The target was a response regulator from Aggregatilinea.

Target sequence: MPKILVVEDDGDLLYLYGTVLTRRGYGIEPVKRSADALLHLTNEPFDLIILDIGMPDISGLRILEFTHGDARLKQIPVIVVSANEQNASSARAWGVQHFFVKPVKMQDLVTLVDRLLQSSGGETGQT

Starting antibody Fv, numbered sequentially along each chain: VH: EVKLLESGPGLVAPSESLSITCTISGFDISKHSISWIRQPPGKGLEWLGVIKEGGSTNFNSLFKSRLSITRDNSKSQVFLEMDSLQTDDTAMYYCAKNISNILLDYWGQGTSVTVSS VL: EIVMTQSPKFMSTSIGDRVNITCKATQNIDEWLTWYQQKPGQSPQALIFLADERQTGVPARFTGSGSGTDFTLTINNVKSEDLADYFCLQVESDELTFGSGTKLEIK

Co-folded model of the target and the binder:
Amino acid sequence: MPKILVVEDDGDLLYLYGTVLTRRGYGIEPVKRSADALLHLTNEPFDLIILDIGMPDISGLRILEFTHGDARLKQIPVIVVSANEQNASSARAWGVQHFFVKPVKMQDLVTLVDRLLQSSGGETGQT
Amino acid sequence: EVKLLESGPGLVAPSESLSITCTISGFDISKHSISWIRQPPGKGLEWLGVIKEGGSTNFNSLFKSRLSITRDNSKSQVFLEMDSLQTDDTAMYYCAKNISNILLDYWGQGTSVTVSS
Amino acid sequence: EIVMTQSPKFMSTSIGDRVNITCKATQNIDEWLTWYQQKPGQSPQALIFLADERQTGVPARFTGSGSGTDFTLTINNVKSEDLADYFCLQVESDELTFGSGTKLEIK
């Protein structure tokens, strides 16, 4: 079962992401704070990261910096979400290929997540 | 606690303009979408439009030519403006917190607008 | 434009009954539908999103079902506080459309 780390400080939106993606058959680790996200990335594997980088604690970009600088984590696809379209260039500087402007159309997010995980998720290292 | 409160003119003459203010507390309006909805007396709900987190708008096509939605983030206020009112624009007007166009989870109590000569 | 048609427009029921309210879309909207309850003199409140996911605090006697074009809100064991108007909302498109509404009254 592919596992997704979802980093979003708004509890209602985080719950909506979790509900929509769980219905698609994915495991969800919801976190509200960048520090908790870094701890999870250090301690367990993920197949995808959905990351809000327009947050008050400014640590969203730190997560991109952290994953980009780690050979294992760098291979995890990242979808960046932001209320501010201008953050797209900052995300691209850290190798992010997928960016949504809030509010995210859930139909589009689901389509992208399925594309990213179903093309790679069938070859899990379960041994 | 999340709270939305509409305030408007109450009575408007035909052909005039409507301006309603949604005053918000309990969340940052620059990070959330706000929808406007109306309900004519004894009738159903009509979605009017939304102002998105980034400040762009989307409107119900039936009303688009007459609507404007703006905001003032420093005052935590969202504004609905509607032009060329007629008597069938008489309704209760609501603002609501909008989660990704999926869910309107918090609604104001509404403000009544009557269009009459 | 997606038109949502609800039926019945009006229903009178007794406490303890089971009630079905239907909503039909003019085109496929998958599971992208939300149900609202509006008690007399109150603003609408969300009941169910994604066609069948109960909102926090909503009693288990409210269930949603359906996908595509045909959706049902079921109220099991109707209680006096369920006296309300009920609306569906399609959320598949960027232009949201409410259903026509159903008034539920208790005999």

All structures and binding outcomes below were predicted by computation, not measured.

## Round 1: light E92T

In our computational screen, light E92T was predicted to leave binding about the same. In CDR-L3, E92 had made a backbone hydrogen bond to target Q107, whereas threonine only grazed target K105 and Q107. That bond apparently contributed little, and the starting design remained the current lead.

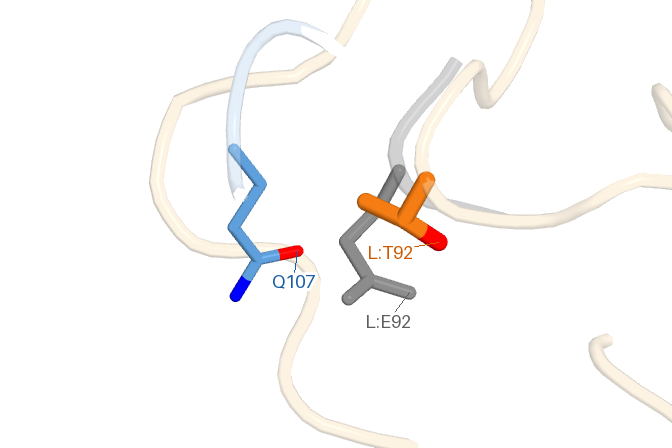
Light E92T beside target Q107, with the old side chain in gray, the new one in orange and the target in blue. These views use one predicted model apiece and draw its polar contacts as dashes; the text counts only contacts that most of the models share.

## Round 2: heavy K31Y

Heavy K31Y gave a worse predicted binder and was dropped. The CDR-H1 lysine had lightly brushed target D9, G54 and P56, while tyrosine just reached target A83. Such faint contacts did not explain the loss, although removing a positive charge near the acidic D9 may have cost some attraction.

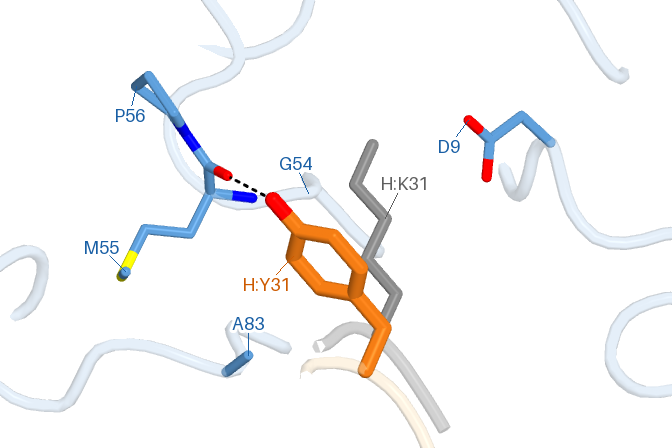
Heavy K31Y with target D9, G54, M55, P56 and A83.

## Round 3: heavy K52W

In the heavy K52W variant, the binder's modelled hold on the target was stronger, and this became the current lead. Both side chains at this CDR-H2 position rested against target P103. Neighbouring heavy E53 lost its own contact with P103 and gained a salt bridge to target K102. An uncharged ring plausibly suited a site formed by a proline and an adjacent lysine better than another positive charge did.

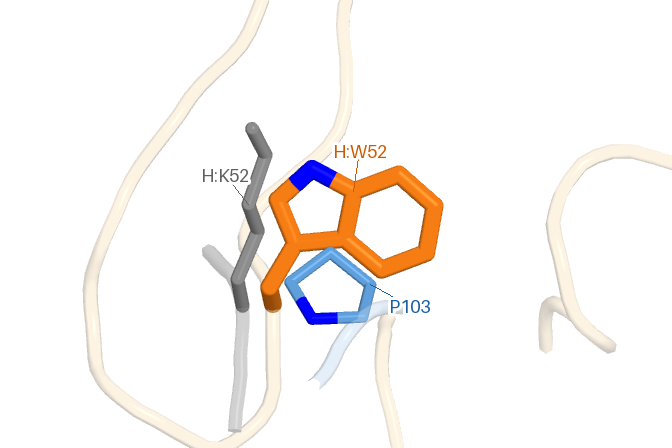
Heavy K52W with target P103.

## Round 4: heavy W52Y

The screen predicted essentially unchanged binding for heavy W52Y. Tyrosine lay against target P103 as tryptophan had, but the salt bridge between heavy E53 and target K102 disappeared. This suggested that neither that bridge nor the larger ring was essential to the previous gain. The current lead kept W52.

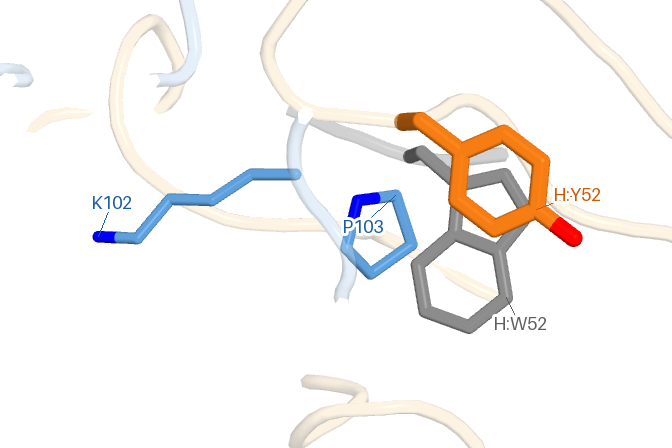
Heavy W52Y with target K102 and P103.

## Round 5: heavy H32K

Heavy H32K produced a better predicted binder. This CDR-H1 histidine had hydrogen-bonded to target D10 in the starting design but scarcely reached it in the current lead. Lysine formed salt bridges with both target D10 and D12, probably because it is longer and, unlike histidine, reliably positive at neutral pH. The edit was carried forward alongside heavy K52W.

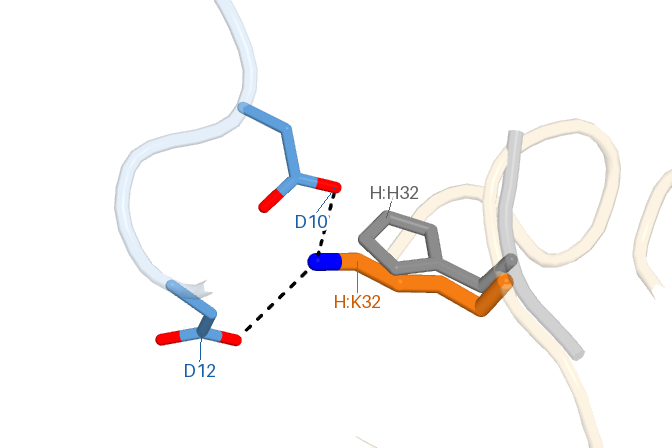
Heavy H32K with target D10 and D12.

## Round 6: heavy W52P

With heavy W52P, the computed hold on the target was about the same, and the edit was not adopted. Proline preserved the CDR-H2 contact with target P103, implying that an aromatic side chain was unnecessary there. A salt bridge that heavy K31 had by then formed with target D9 was lost without evident cost.

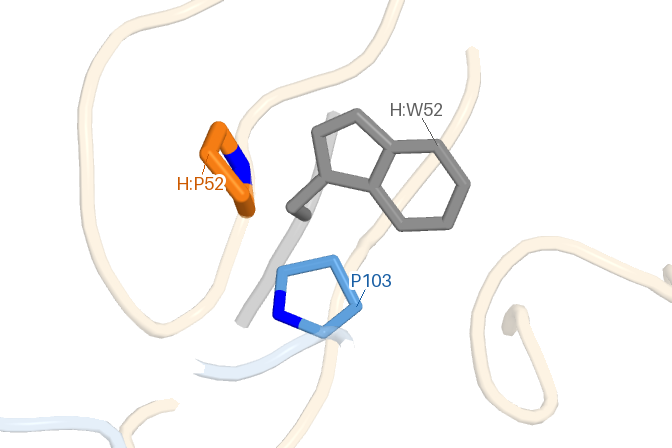
Heavy W52P with target P103.

## Round 7: heavy I102G

In the screen, heavy I102G was predicted to weaken binding. The CDR-H3 isoleucine had nestled against target L16 and M106, whereas glycine made no lasting contact with the target. The likely cause was lost hydrophobic packing, though glycine may also have loosened the loop. The current lead retained I102.

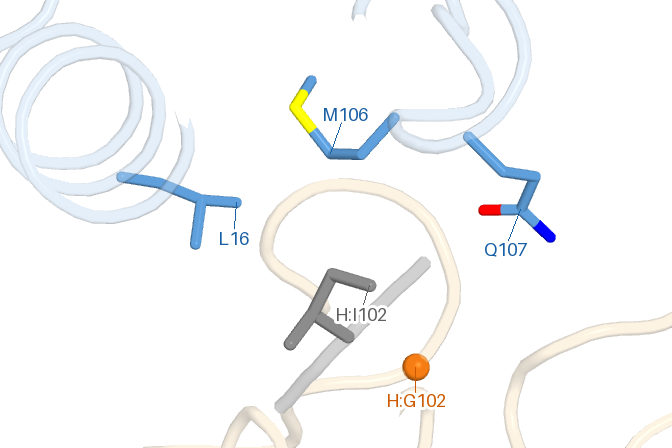
Heavy I102G with target L16, M106 and Q107.

## Round 8: heavy W52H

Heavy W52H brought no appreciable change in predicted binding, so W52 stayed. Histidine also sat against target P103, while elsewhere light E92 lost a backbone hydrogen bond to target K105. With such different rings performing alike, the earlier gain at this position may have owed more to removing lysine than to any special property of tryptophan.

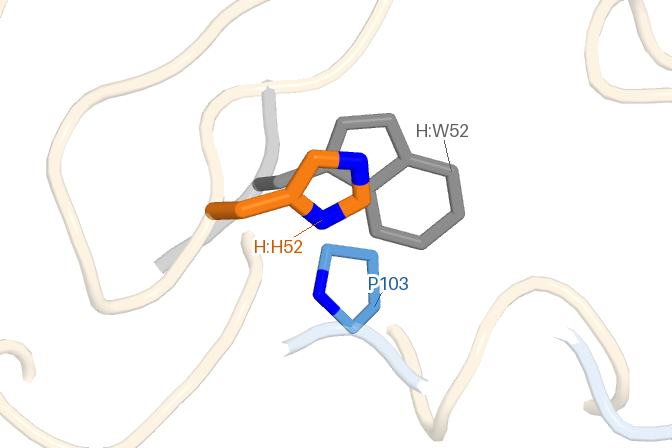
Heavy W52H with target P103.

## Round 9: heavy I99H

In the heavy I99H variant, the modelled grip on the target was weaker. Isoleucine at this CDR-H3 position had contacted both target D12 and L16, but histidine kept only D12. The more polar ring was presumably a poor partner for the leucine on this target helix, and the edit was discarded.

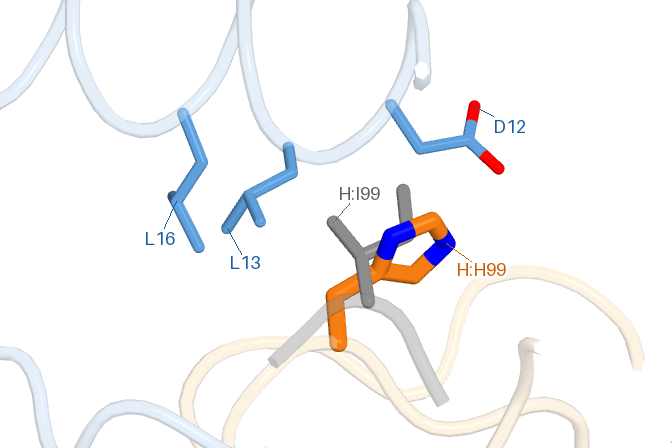
Heavy I99H with target D12, L13 and L16.

## Round 10: heavy W52Y

Heavy W52Y, now screened in the presence of heavy K32, was predicted to leave binding much as it was. Tyrosine again took over the packing against target P103. The two aromatic residues thus appeared interchangeable in either background, and the current lead was unaltered.

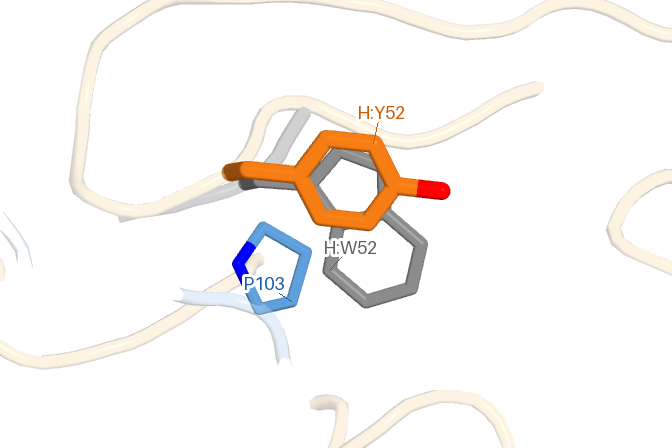
Heavy W52Y with target P103.

## Round 11: heavy I99Y

Heavy I99Y made a far worse predicted binder and was rejected. Tyrosine retained the isoleucine's packing against target D12 and L16 and added a hydrogen bond to the D12 backbone, so the contacts did not account for the result. Together with heavy I99H, it suggested that this site accommodated a branched aliphatic side chain more readily than a flat ring bearing polar atoms.

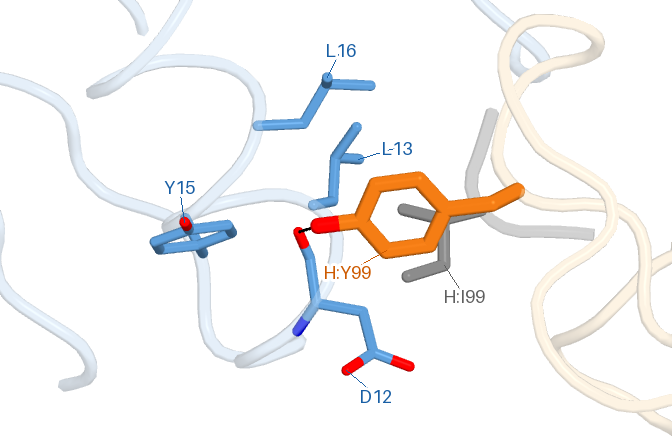
Heavy I99Y with target D12, L13, Y15 and L16.

## Round 12: heavy S100N

With heavy S100N, the binder was expected to hold the target more firmly. The CDR-H3 serine had only skimmed target L13, L16, V104 and M106. Asparagine packed against L16 and hydrogen-bonded to the backbone of V104. Its extra length probably let it engage both the helix and a loop whose backbone could pair with an amide. This variant became the current lead.

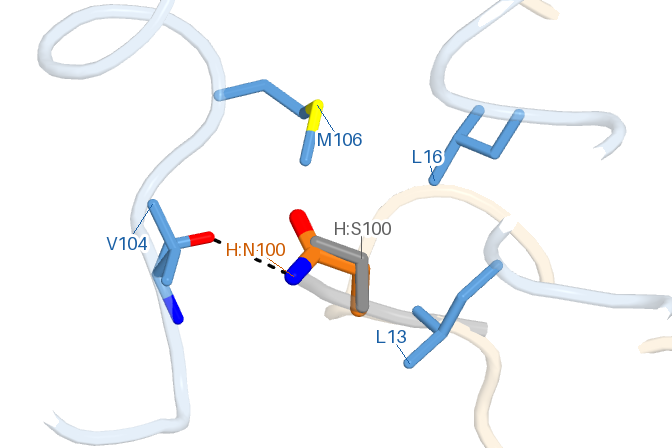
Heavy S100N with target L13, L16, V104 and M106.

## Round 13: light L50I

Our screen predicted about equal binding after light L50I. In CDR-L2, both isomers lay against target V20 and R23 and made a backbone hydrogen bond to R23. Moving the branch point of the side chain seemed to matter little, and leucine was kept.

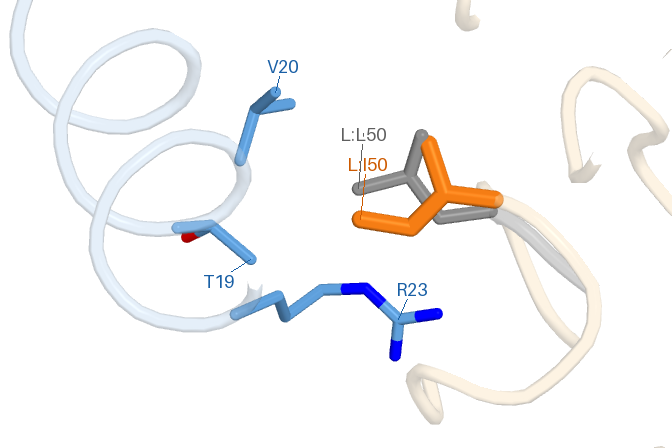
Light L50I with target T19, V20 and R23.

## Round 14: heavy S56D

Heavy S56D yielded no clear change in predicted binding. The CDR-H2 serine had made only glancing contact with target P103, and aspartate found no consistent partner. The position probably lay too far out on the rim for the added charge to matter. The edit was not carried forward.

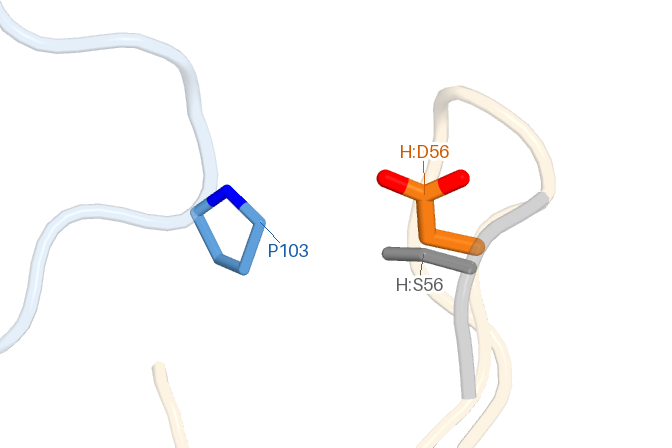
Heavy S56D with target P103.

## Final design

The best design combined heavy K52W, H32K and S100N with the original light chain. It was predicted to bind far better than the starting design, and its interface was modelled with confidence.

Final sequence: VH: EVKLLESGPGLVAPSESLSITCTISGFDISKKSISWIRQPPGKGLEWLGVIWEGGSTNFNSLFKSRLSITRDNSKSQVFLEMDSLQTDDTAMYYCAKNINNILLDYWGQGTSVTVSS VL: EIVMTQSPKFMSTSIGDRVNITCKATQNIDEWLTWYQQKPGQSPQALIFLADERQTGVPARFTGSGSGTDFTLTINNVKSEDLADYFCLQVESDELTFGSGTKLEIK

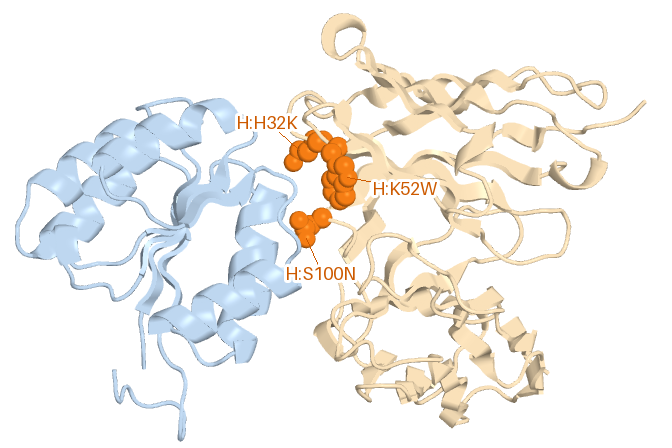
The whole final complex, with the target in pale blue, the binder in pale orange and the side chains that differ from the start as orange spheres.

## What the predictions favored

The predictions favored positive charge facing the target's acidic patch. In the final model, heavy K31 paired with target D9 and D52, heavy K32 with target D10 and D12, and heavy K97 with target D12. Around target L16, they favored aliphatic side chains at heavy 99 and 102, with an asparagine at heavy 100 that could reach the backbone of target V104. Against target P103, heavy 52 did better as tryptophan than as lysine, and tyrosine, histidine and proline served about as well as tryptophan.

The light chain supplied further packing, with W32 against target V20, M106 and Q107, and F49 against target Y15 and T19. Light D52 and E53 formed salt bridges with target R23. These four positions were never varied, so their preferences remained untested. Light 50 accepted leucine or isoleucine, and the edits at light 92 and heavy 56 made little predicted difference.

The substitutions to avoid, according to the predictions, were tyrosine at heavy 31, glycine at heavy 102, and histidine or especially tyrosine at heavy 99.